The site on snaclec macrovipecetin subunit alpha poses a problem of mixed chemistry: its aliphatic and aromatic side chains lie among glutamates, lysines and an asparagine. An antibody has to cover the nonpolar patches without burying polar groups unpartnered.

The target sequence: DCPSDWSSHEEHCYKVFRLFKTWEEAEKFCTQQVNGWHLASIESVEEANFLAELVPKTLIKSKYHVWIGLRDQSERQQCSSHWTDGSAVSYEKVVRFTKCFGLNKDKGYLEWVTLPCEDKNPFICKSWVPH

The starting antibody Fv: VH: EVQLVQSGPEVKKPGASIKVSCRASGYSFKYYAITWVRQAPGQGLEWMGWILPLIDMTNSAQKFQGRVTMTTDTSTSTAYMEVRSLRSDDTAVYYCARQNLNPFFPNNRIYWGQGTLVTVSS VL: DIVMTQSPLSLPVTLGQPASISCRSSRGILNSIGFTYLNWFQQRPGQSPRRLIHNISNRVSGVPDRFSGSGSRTDFTLKISRVEAEDVGVYYCMQDLESPYTFGQGTKVEIK

Predicted structure:
């Protein structure tokens, strides 16, 4: 039994929040909800379709992508990078890359897109059905 | 099997409207976009837009947004594309196609209607 | 708009010989997840188009392995390793990264 303002799908509860938060703020917000957990993961075709159908019910005519619970923090040497003139970087340096993921509003919320993590977007929280 | 069957050919005068139908069968209609592409005689393909029945969302080329309307009727699994204020350069074969927007189906075949010739002549 | 430019526009080929079609996009069509929105379509005479290749090099189910795609960034190639009579038709590259989705001009393949 999901909370009355949350939507049920299989063994999880979901809610789309019309609040504009950075990825980290949104994740923290989700963990602080009553049945709290995380920004939504998507693990199947069926779940993807469910979420794509859910989003516009809350975000009518939205022009924003929607945060989901995927972030890739990578470290890699910058020596493979090139300057704007195409010349290679002549020294090695560890560079952290942070990619945050959202549902792409321009693809019916079915496809994912990476966004600057500092952008403020609406988001989806996912939790287990309370037992 | 997946099939898309379009309405028959039509001849129209400039200024008229045309509504082409595309009846789909053999799959769960609402989960796949229907894309509209046209081809003028002797010319290449031109994308017009798509409609995703799941959420009644459309995406169309800017050049068409003022006079093209795409709709669906999920109870009959039929997509419609209407072009208003027809001009002679709208003469083309109009195709519907099932397009997959879901990243979990990257290798799905695109299925096409047979095409609908629309001739606009004065 | 992203412009897709094909060459050659006409490609007479000998049966059993290879064929190669080039496509260039006016800018990159790679999305932020690493998917490249580059497709190849075939239109046989008098028929509706069909998709052969997506994501640069991924053959659609049922497409013969004599068709292969390659490329990166803005330069892409469709190859037919051994042309068969049924390969006659017009081939289009197409991007579906952003609206309006755009096709190349087409390359007419015919047996000489």
């Amino acid at each position: 039994d999901c909370p009355s303002d949350w939507s049920s799908h299989e063994e999880h509860c979901y809610k789309v929040f019309r609040l504009f938060k950075t990825w980290e703020e949104a994740e923290k917000f989700c963990t602080q909800q009553v049945n709290g957990w995380h920004l939504a993961s998507i693990e199947s075709v069926e779940e993807a379709n469910f979420l794509a159908e859910l989003v516009p019910k809350t975000l009518i005519k939205s022009k924003y992508h929607v945060w989901i619970g995927l972030r890739d923090q990578s470290e890699r040497q910058q020596c493979s990078s090139h300057w704007t003139d195409g010349s290679a970087v002549s020294y090695e340096k560890v560079v952290r890359f942070t990619k945050c993921f959202g549902l792409n509003k321009d693809k019916g919320y079915l496809e994912w897109v990476t966004l600057p993590c500092e952008d403020k977007n609406p988001f989806i929280c996912k939790s287990w059905v309370p037992h | 099997e997946v099939q898309l069957v379009q309405s028959g050919p039509e001849v129209k005068k400039p200024g008229a409207s045309i509504k082409v139908s595309c009846r789909a069968s053999g799959y769960s209609f609402k989960y796949y976009a229907i894309t509209w592409v046209r081809q003028a005689p002797g010319q290449g393909l031109e994308w017009m837009g798509w409609i995703l029945p799941l959420i009644d969302m459309t995406n169309s080329a800017q050049k068409f947004q003022g006079r093209v309307t795409m709709t669906t009727d999920t109870s009959t699994s039929t997509a419609y594309m209407e072009v208003r204020s027809l001009r002679s350069d709208d003469t083309a074969v109009y195709y519907c196609a099932r397009q997959n927007l879901n990243p979990f189906f990257p290798n799905n075949r695109i299925y096409w209607g047979q095409g609908t010739l629309v001739t606009v002549s004065s | 708009d992203i412009v897709m430019t094909q060459s050659p526009l006409s490609l007479p080929v000998t049966l059993g010989q290879p064929a190669s079609i080039s496509c260039r996009s006016s800018r990159g069509i790679l999305n932020s997840i690493g998917f490249t929105y580059l497709n190849w379509f075939q239109q046989r005479p008098g028929q509706s188009p069909r998709r052969l290749i997506h994501n640069i090099s991924n053959r659609v189910s049922g497409v013969p392995d004599r068709f292969s795609g390659s490329g990166s960034r803005t330069d892409f190639t469709l190859k037919i390793s051994r042309v068969e009579a049924e390969d006659v038709g017009v081939y289009y590259c197409m991007q579906d990264l952003e609206s309006p989705y755009t096709f190349g001009q087409g390359t007419k393949v015919e047996i000489k």

Numbering is sequential along each chain rather than by an antibody scheme. All structures and binding outcomes here are computer predictions, not measurements.

At the start, heavy-chain Phe104 in CDR-H3 lies against target Ile42, Ser44, Val45, Ala48 and Trp112. Heavy-chain CDR-H1 and CDR-H2 meet the target helix carrying Asn49 and Glu53, while light-chain CDR-L1 reaches target Phe101, Glu111 and Thr114.

The first step swaps heavy-chain asparagine 102 to glutamine and phenylalanine 105 to tyrosine, both in CDR-H3. The result is predicted to bind more tightly, and both swaps carry forward. The longer amide keeps its hydrogen bond to target Asn49 and also reaches Leu110, bonding to its backbone. In a shifted pose, heavy-chain Tyr105 takes over the patch that Phe104 covered and hydrogen-bonds to target Trp112. Together these gains may outweigh a lost salt bridge between heavy-chain Lys30 and target Glu53.

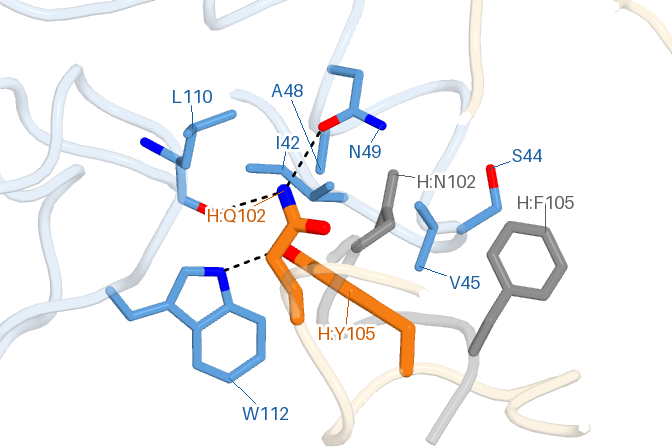
Heavy-chain asparagine 102 to glutamine and phenylalanine 105 to tyrosine in the new pose near target Asn49 and Trp112, with old side chains gray, new ones orange and target residues blue. Throughout, dashed lines are the polar contacts of just the one model drawn; the discussion ignores those that don't recur across predictions.

Next come heavy-chain tyrosine 32 to phenylalanine with light-chain isoleucine 33 to leucine and tyrosine 37 to histidine. The combination is computed to be strongly unfavorable against the best design so far. The pose moves, the tyrosines' hydrogen bonds to target Glu46 and Glu111 disappear, and the leucine misses target Val113 and Thr114. Any of these losses could contribute.

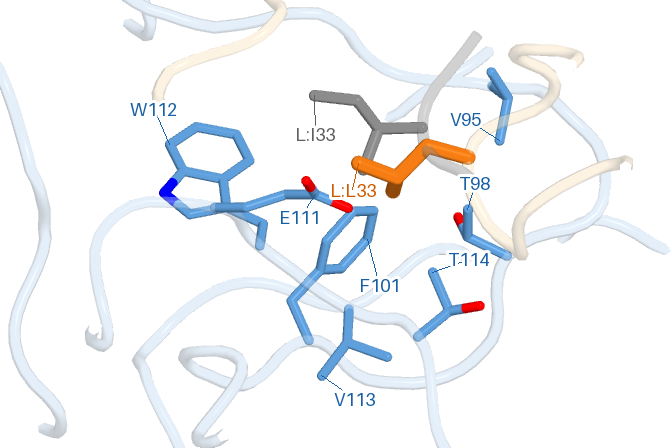
Light-chain isoleucine 33 to leucine near target Phe101, Trp112 and Thr114.

Swapping heavy-chain tyrosine 105 to arginine makes binding far less likely, by the model. No reliable pose emerges, but the tyrosine's nonpolar surroundings at target Ile42, Val45 and Trp112 probably accommodate a charge poorly.

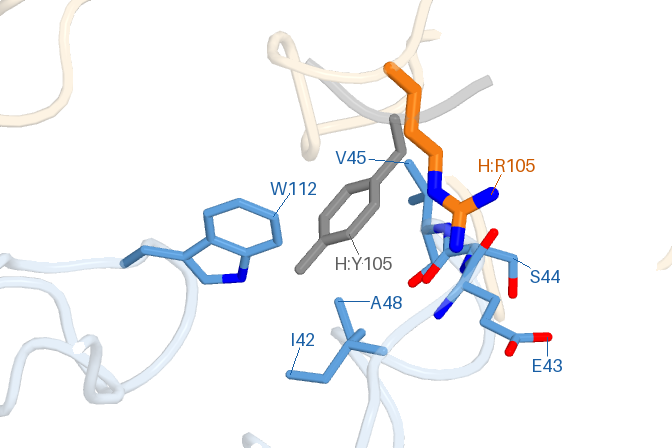
Heavy-chain tyrosine 105 to arginine, overlaid on the earlier pose by target Val45 and Trp112.

With heavy-chain leucine 101 to serine and tyrosine 105 to aspartate, the antibody is predicted to bind much more weakly. Its placement is uncertain. The leucine only grazes target Leu110 and Glu111, so charge at heavy-chain 105 is the likelier culprit, although this step cannot separate them.

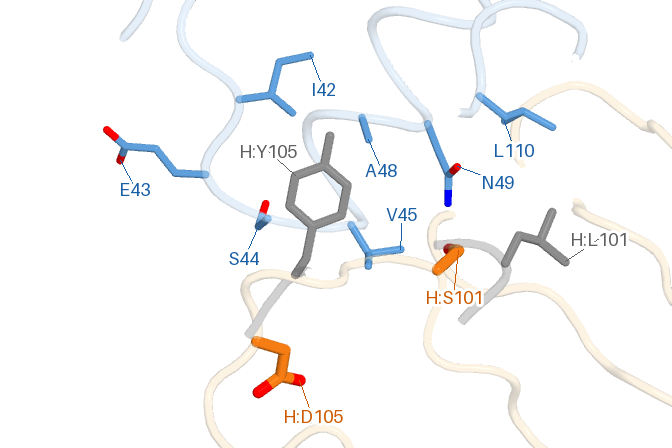
Heavy-chain leucine 101 to serine and tyrosine 105 to aspartate, on the earlier pose near target Val45 and Leu110.

The next step takes heavy-chain tyrosine 32 to phenylalanine and phenylalanine 104 to valine, plus light-chain leucine 97 to proline in CDR-L3. It is computed to be very unfavorable. The pose shifts, and hydrogen bonds are lost from heavy-chain 32 to target Glu46 and from the light-chain 97 backbone to target Lys107. Valine still touches target Trp112, but has less surface to offer than a ring.

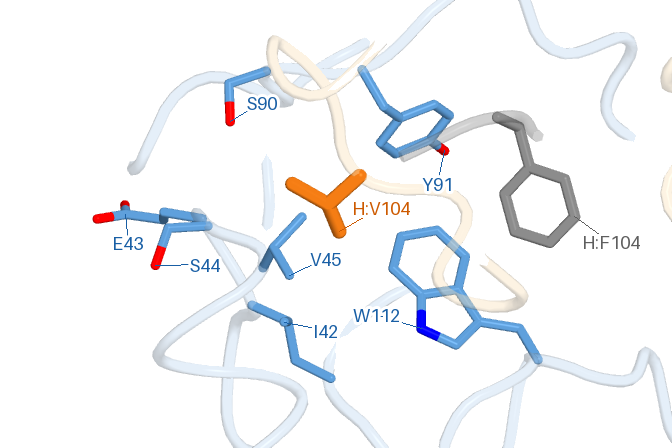
Heavy-chain phenylalanine 104 to valine in the new pose, beside target Glu43, Ser44 and Trp112.

Changing heavy-chain tyrosine 31 to leucine, leucine 54 to phenylalanine and asparagine 100 to aspartate gives much weaker predicted binding. There is no dependable structure to inspect. The swaps remove a ring from target His9, Glu46 and Phe50, add bulk by Asn49 and Glu53, and introduce charge beside Val45, each a plausible cost.

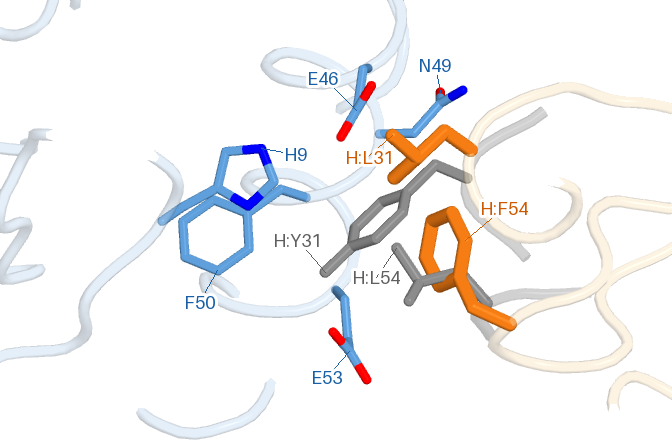
Heavy-chain tyrosine 31 to leucine and leucine 54 to phenylalanine, on the earlier pose near target Phe50 and Glu53.

Heavy-chain leucine 54 to arginine and glutamine 102 to tyrosine, with light-chain serine 32 to glutamine, leave the antibody far less likely to bind, by the model. The pose is unresolved, though tyrosine seems unlikely to reproduce the glutamine's bridge between target Asn49 and Leu110.

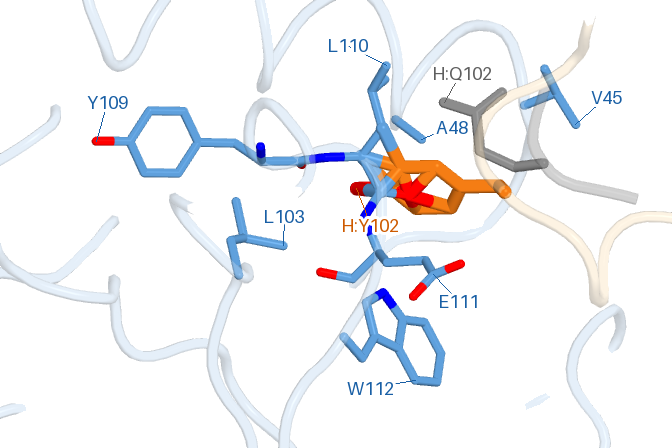
Heavy-chain glutamine 102 to tyrosine near target Ala48, Leu110 and Trp112.

Heavy-chain leucine 54 to valine, in CDR-H2, is computed to be favorable and joins the best design so far. Valine retains the packing against target Asn49 and Glu53, while light-chain Leu97 loses its backbone hydrogen bond to target Lys107. A shorter side chain may fit the helix more easily, but the contacts do not explain the gain.

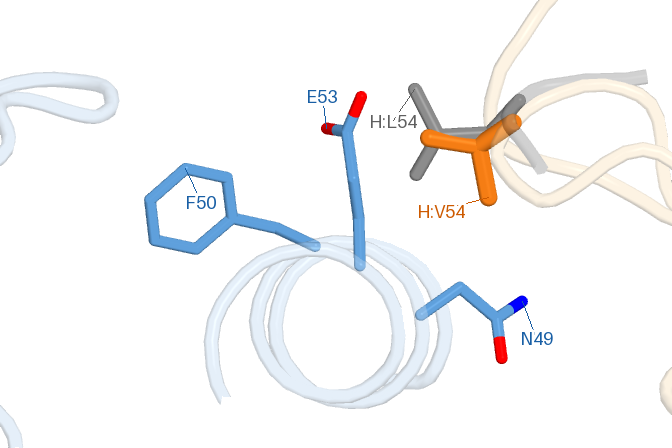
Heavy-chain leucine 54 to valine beside target Asn49, Phe50 and Glu53.

Swapping heavy-chain asparagine 100 to glutamine weakens predicted binding sharply. The asparagine rests on target Val45, where an extra methylene may not fit, although the variant yields no pose firm enough to check.

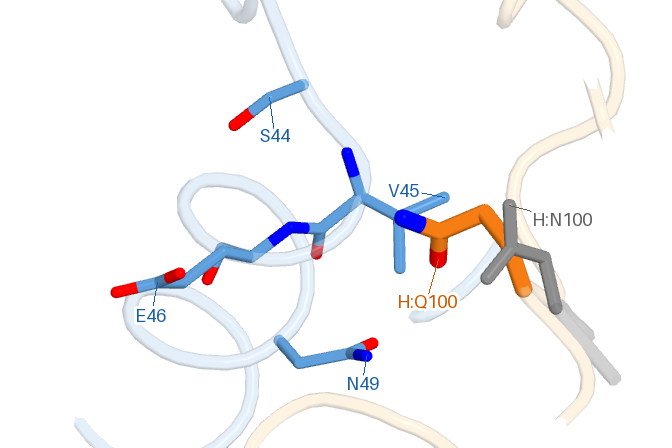
Heavy-chain asparagine 100 to glutamine, on the earlier pose near target Val45.

Heavy-chain leucine 52 to histidine is computed to be highly unfavorable. The leucine lies against target Asn49 and Leu110, and a flat, polar ring may replace it poorly. Where the histidine would sit is unclear.

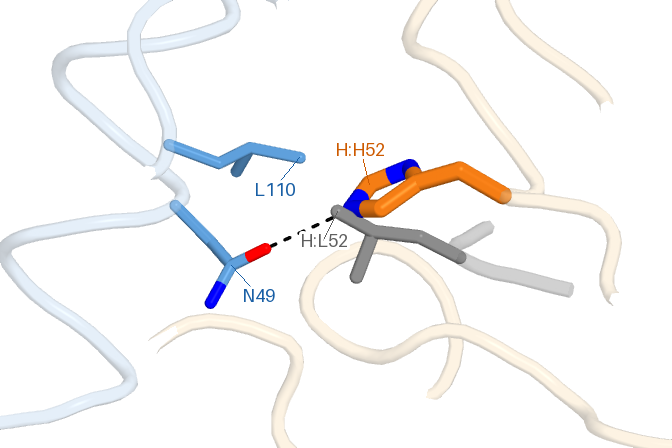
Heavy-chain leucine 52 to histidine beside target Asn49 and Leu110.

Another step combines heavy-chain serine 28 to aspartate, tyrosine 31 to phenylalanine and phenylalanine 104 to isoleucine. By the model, binding becomes much less likely. Without a trustworthy pose, possible causes include repulsion near target Glu46, the missing hydroxyl and lost aromatic packing on target Trp112.

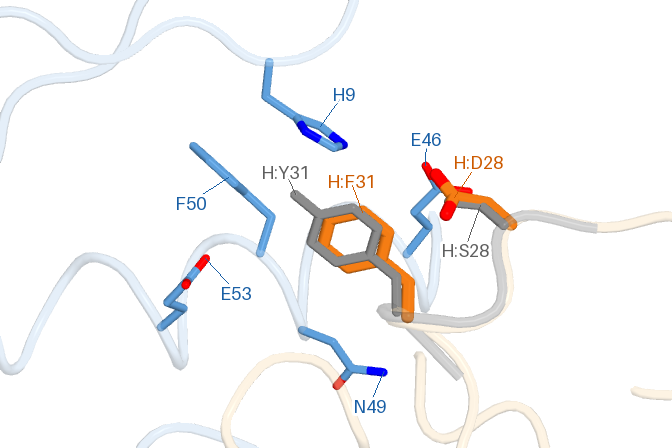
Heavy-chain serine 28 to aspartate and tyrosine 31 to phenylalanine, on the earlier pose near target His9 and Glu46.

With heavy-chain phenylalanine 104 to tyrosine and tyrosine 105 to leucine, plus light-chain isoleucine 33 to phenylalanine, the antibody is predicted to bind more tightly. All three carry forward. The new tyrosine hydrogen-bonds to the backbone of target Trp112, the leucine keeps nonpolar contact with Val45 and Trp112, and the phenylalanine reaches Thr114 as well as Phe101 and Trp112. Light-chain Ser32 gains hydrogen bonds to target Lys99 and Thr114, while heavy-chain Tyr32 loses its bond to target Glu46, which therefore seems dispensable here. No single swap can take the credit.

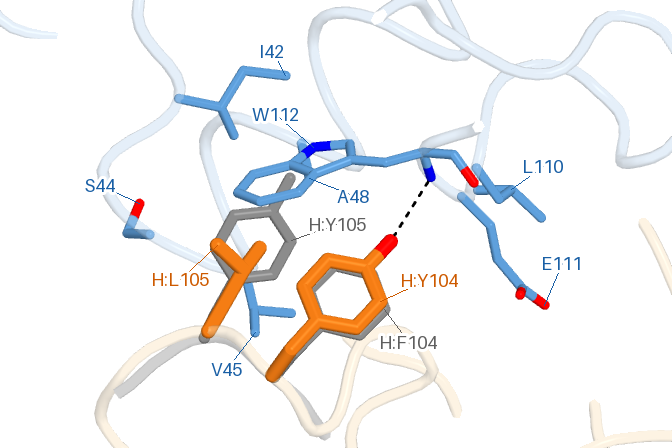
Heavy-chain phenylalanine 104 to tyrosine and tyrosine 105 to leucine beside target Val45 and Trp112.

Taking heavy-chain valine 54 to tyrosine and isoleucine 55 to tyrosine is computed to be strongly unfavorable. The aliphatic pair covers target Asn49, Ala52, Glu53 and Leu110. Two large rings may crowd that surface, though the model settles on no clear arrangement.

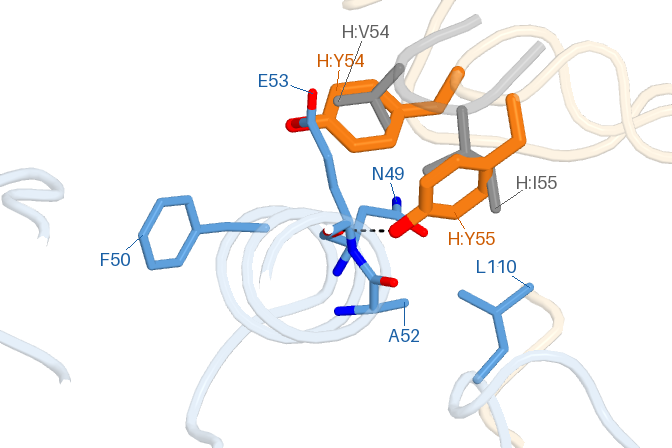
Heavy-chain valine 54 and isoleucine 55, each to tyrosine, near target Ala52 and Glu53.

Heavy-chain leucine 52 to isoleucine comes next, with light-chain phenylalanine 33 to isoleucine and tyrosine 37 to histidine. This variant is predicted to bind far more weakly. Its pose is doubtful, but altered branching by target Leu110 or the lost ring by Phe101 could matter. The tyrosine being replaced only brushes target Glu111.

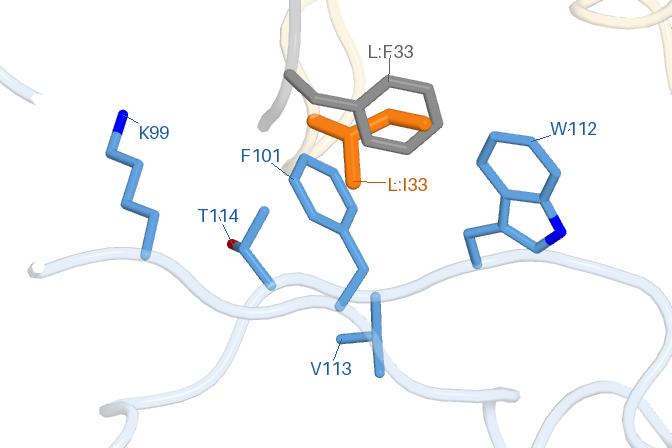
Light-chain phenylalanine 33 to isoleucine near target Phe101, Trp112 and Thr114.

Swapping heavy-chain leucine 101 to tyrosine and tyrosine 104 to asparagine makes binding much less likely, by the model. No convincing complex results. The first swap adds bulk at a marginal contact, and the second may leave too short a side chain to reach target Trp112.

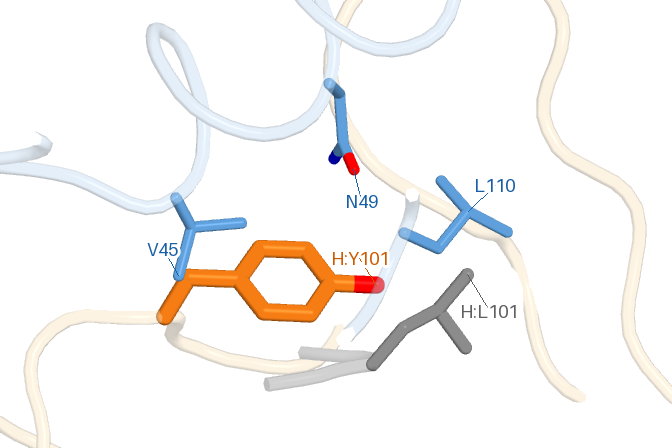
Heavy-chain leucine 101 to tyrosine, on the earlier pose near target Val45 and Leu110.

Heavy-chain tyrosine 31 to arginine, in CDR-H1, is computed to be very unfavorable. The geometry is uncertain, but a positive charge near target Glu46 apparently cannot replace the ring's packing on His9, Glu46 and Phe50.

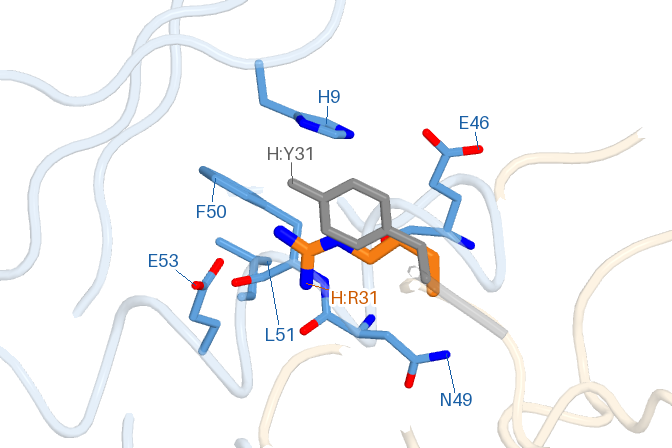
Heavy-chain tyrosine 31 to arginine, on the earlier pose near target His9, Glu46 and Phe50.

Combining heavy-chain tyrosine 31 to arginine and tyrosine 32 to arginine with light-chain phenylalanine 33 to leucine gives far weaker predicted binding. The variant cannot be placed reliably. The first swap is already costly alone, and the others remove rings from target Val45 and Glu46 and from the Phe101 patch.

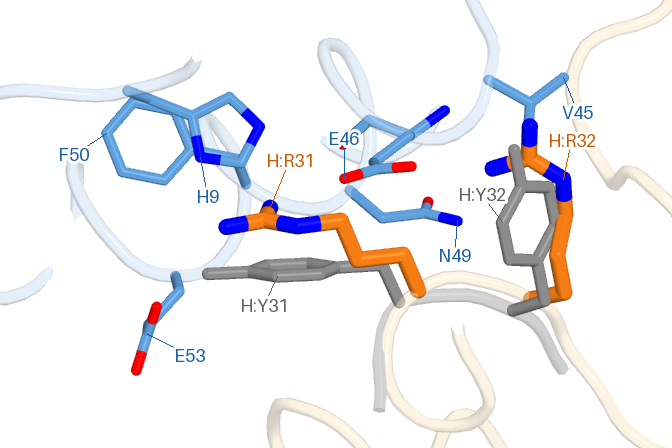
Heavy-chain tyrosines 31 and 32 to arginine, on the earlier pose near target Val45, Glu46 and Phe50.

The best design overall carries heavy-chain Val54, Gln102, Tyr104 and Leu105 with light-chain Phe33. It is predicted to bind much more tightly than the start, through a confidently modelled interface.

Its sequence: VH: EVQLVQSGPEVKKPGASIKVSCRASGYSFKYYAITWVRQAPGQGLEWMGWILPVIDMTNSAQKFQGRVTMTTDTSTSTAYMEVRSLRSDDTAVYYCARQNLQPYLPNNRIYWGQGTLVTVSS VL: DIVMTQSPLSLPVTLGQPASISCRSSRGILNSFGFTYLNWFQQRPGQSPRRLIHNISNRVSGVPDRFSGSGSRTDFTLKISRVEAEDVGVYYCMQDLESPYTFGQGTKVEIK

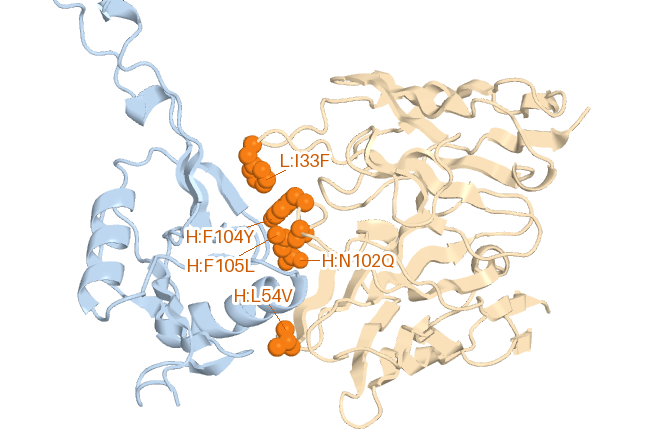
The final complex, with the target pale blue, the antibody pale orange and side chains changed from the start as orange spheres.

For this target, the predictions favor uncharged packing around Val45, Phe101 and Trp112, supplied by a tyrosine at heavy-chain 104 that also bonds to the target backbone, leucine or tyrosine at heavy-chain 105, and phenylalanine at light-chain 33. They also favor an amide at heavy-chain 102 long enough to bridge target Asn49 and Leu110. These residues arrive in groups, so their individual shares are unknown.

Along the target helix, single swaps support heavy-chain Tyr31, nonpolar Leu52, compact Val54 and short Asn100. The predictions argue against arginine at heavy-chain 31 or 105 despite the target's nearby glutamates, histidine at 52 and a longer amide at 100. Less directly, they also discourage aspartate at heavy-chain 105, bulky rings at 54 and 55, and giving up the aromatic side chain at 104.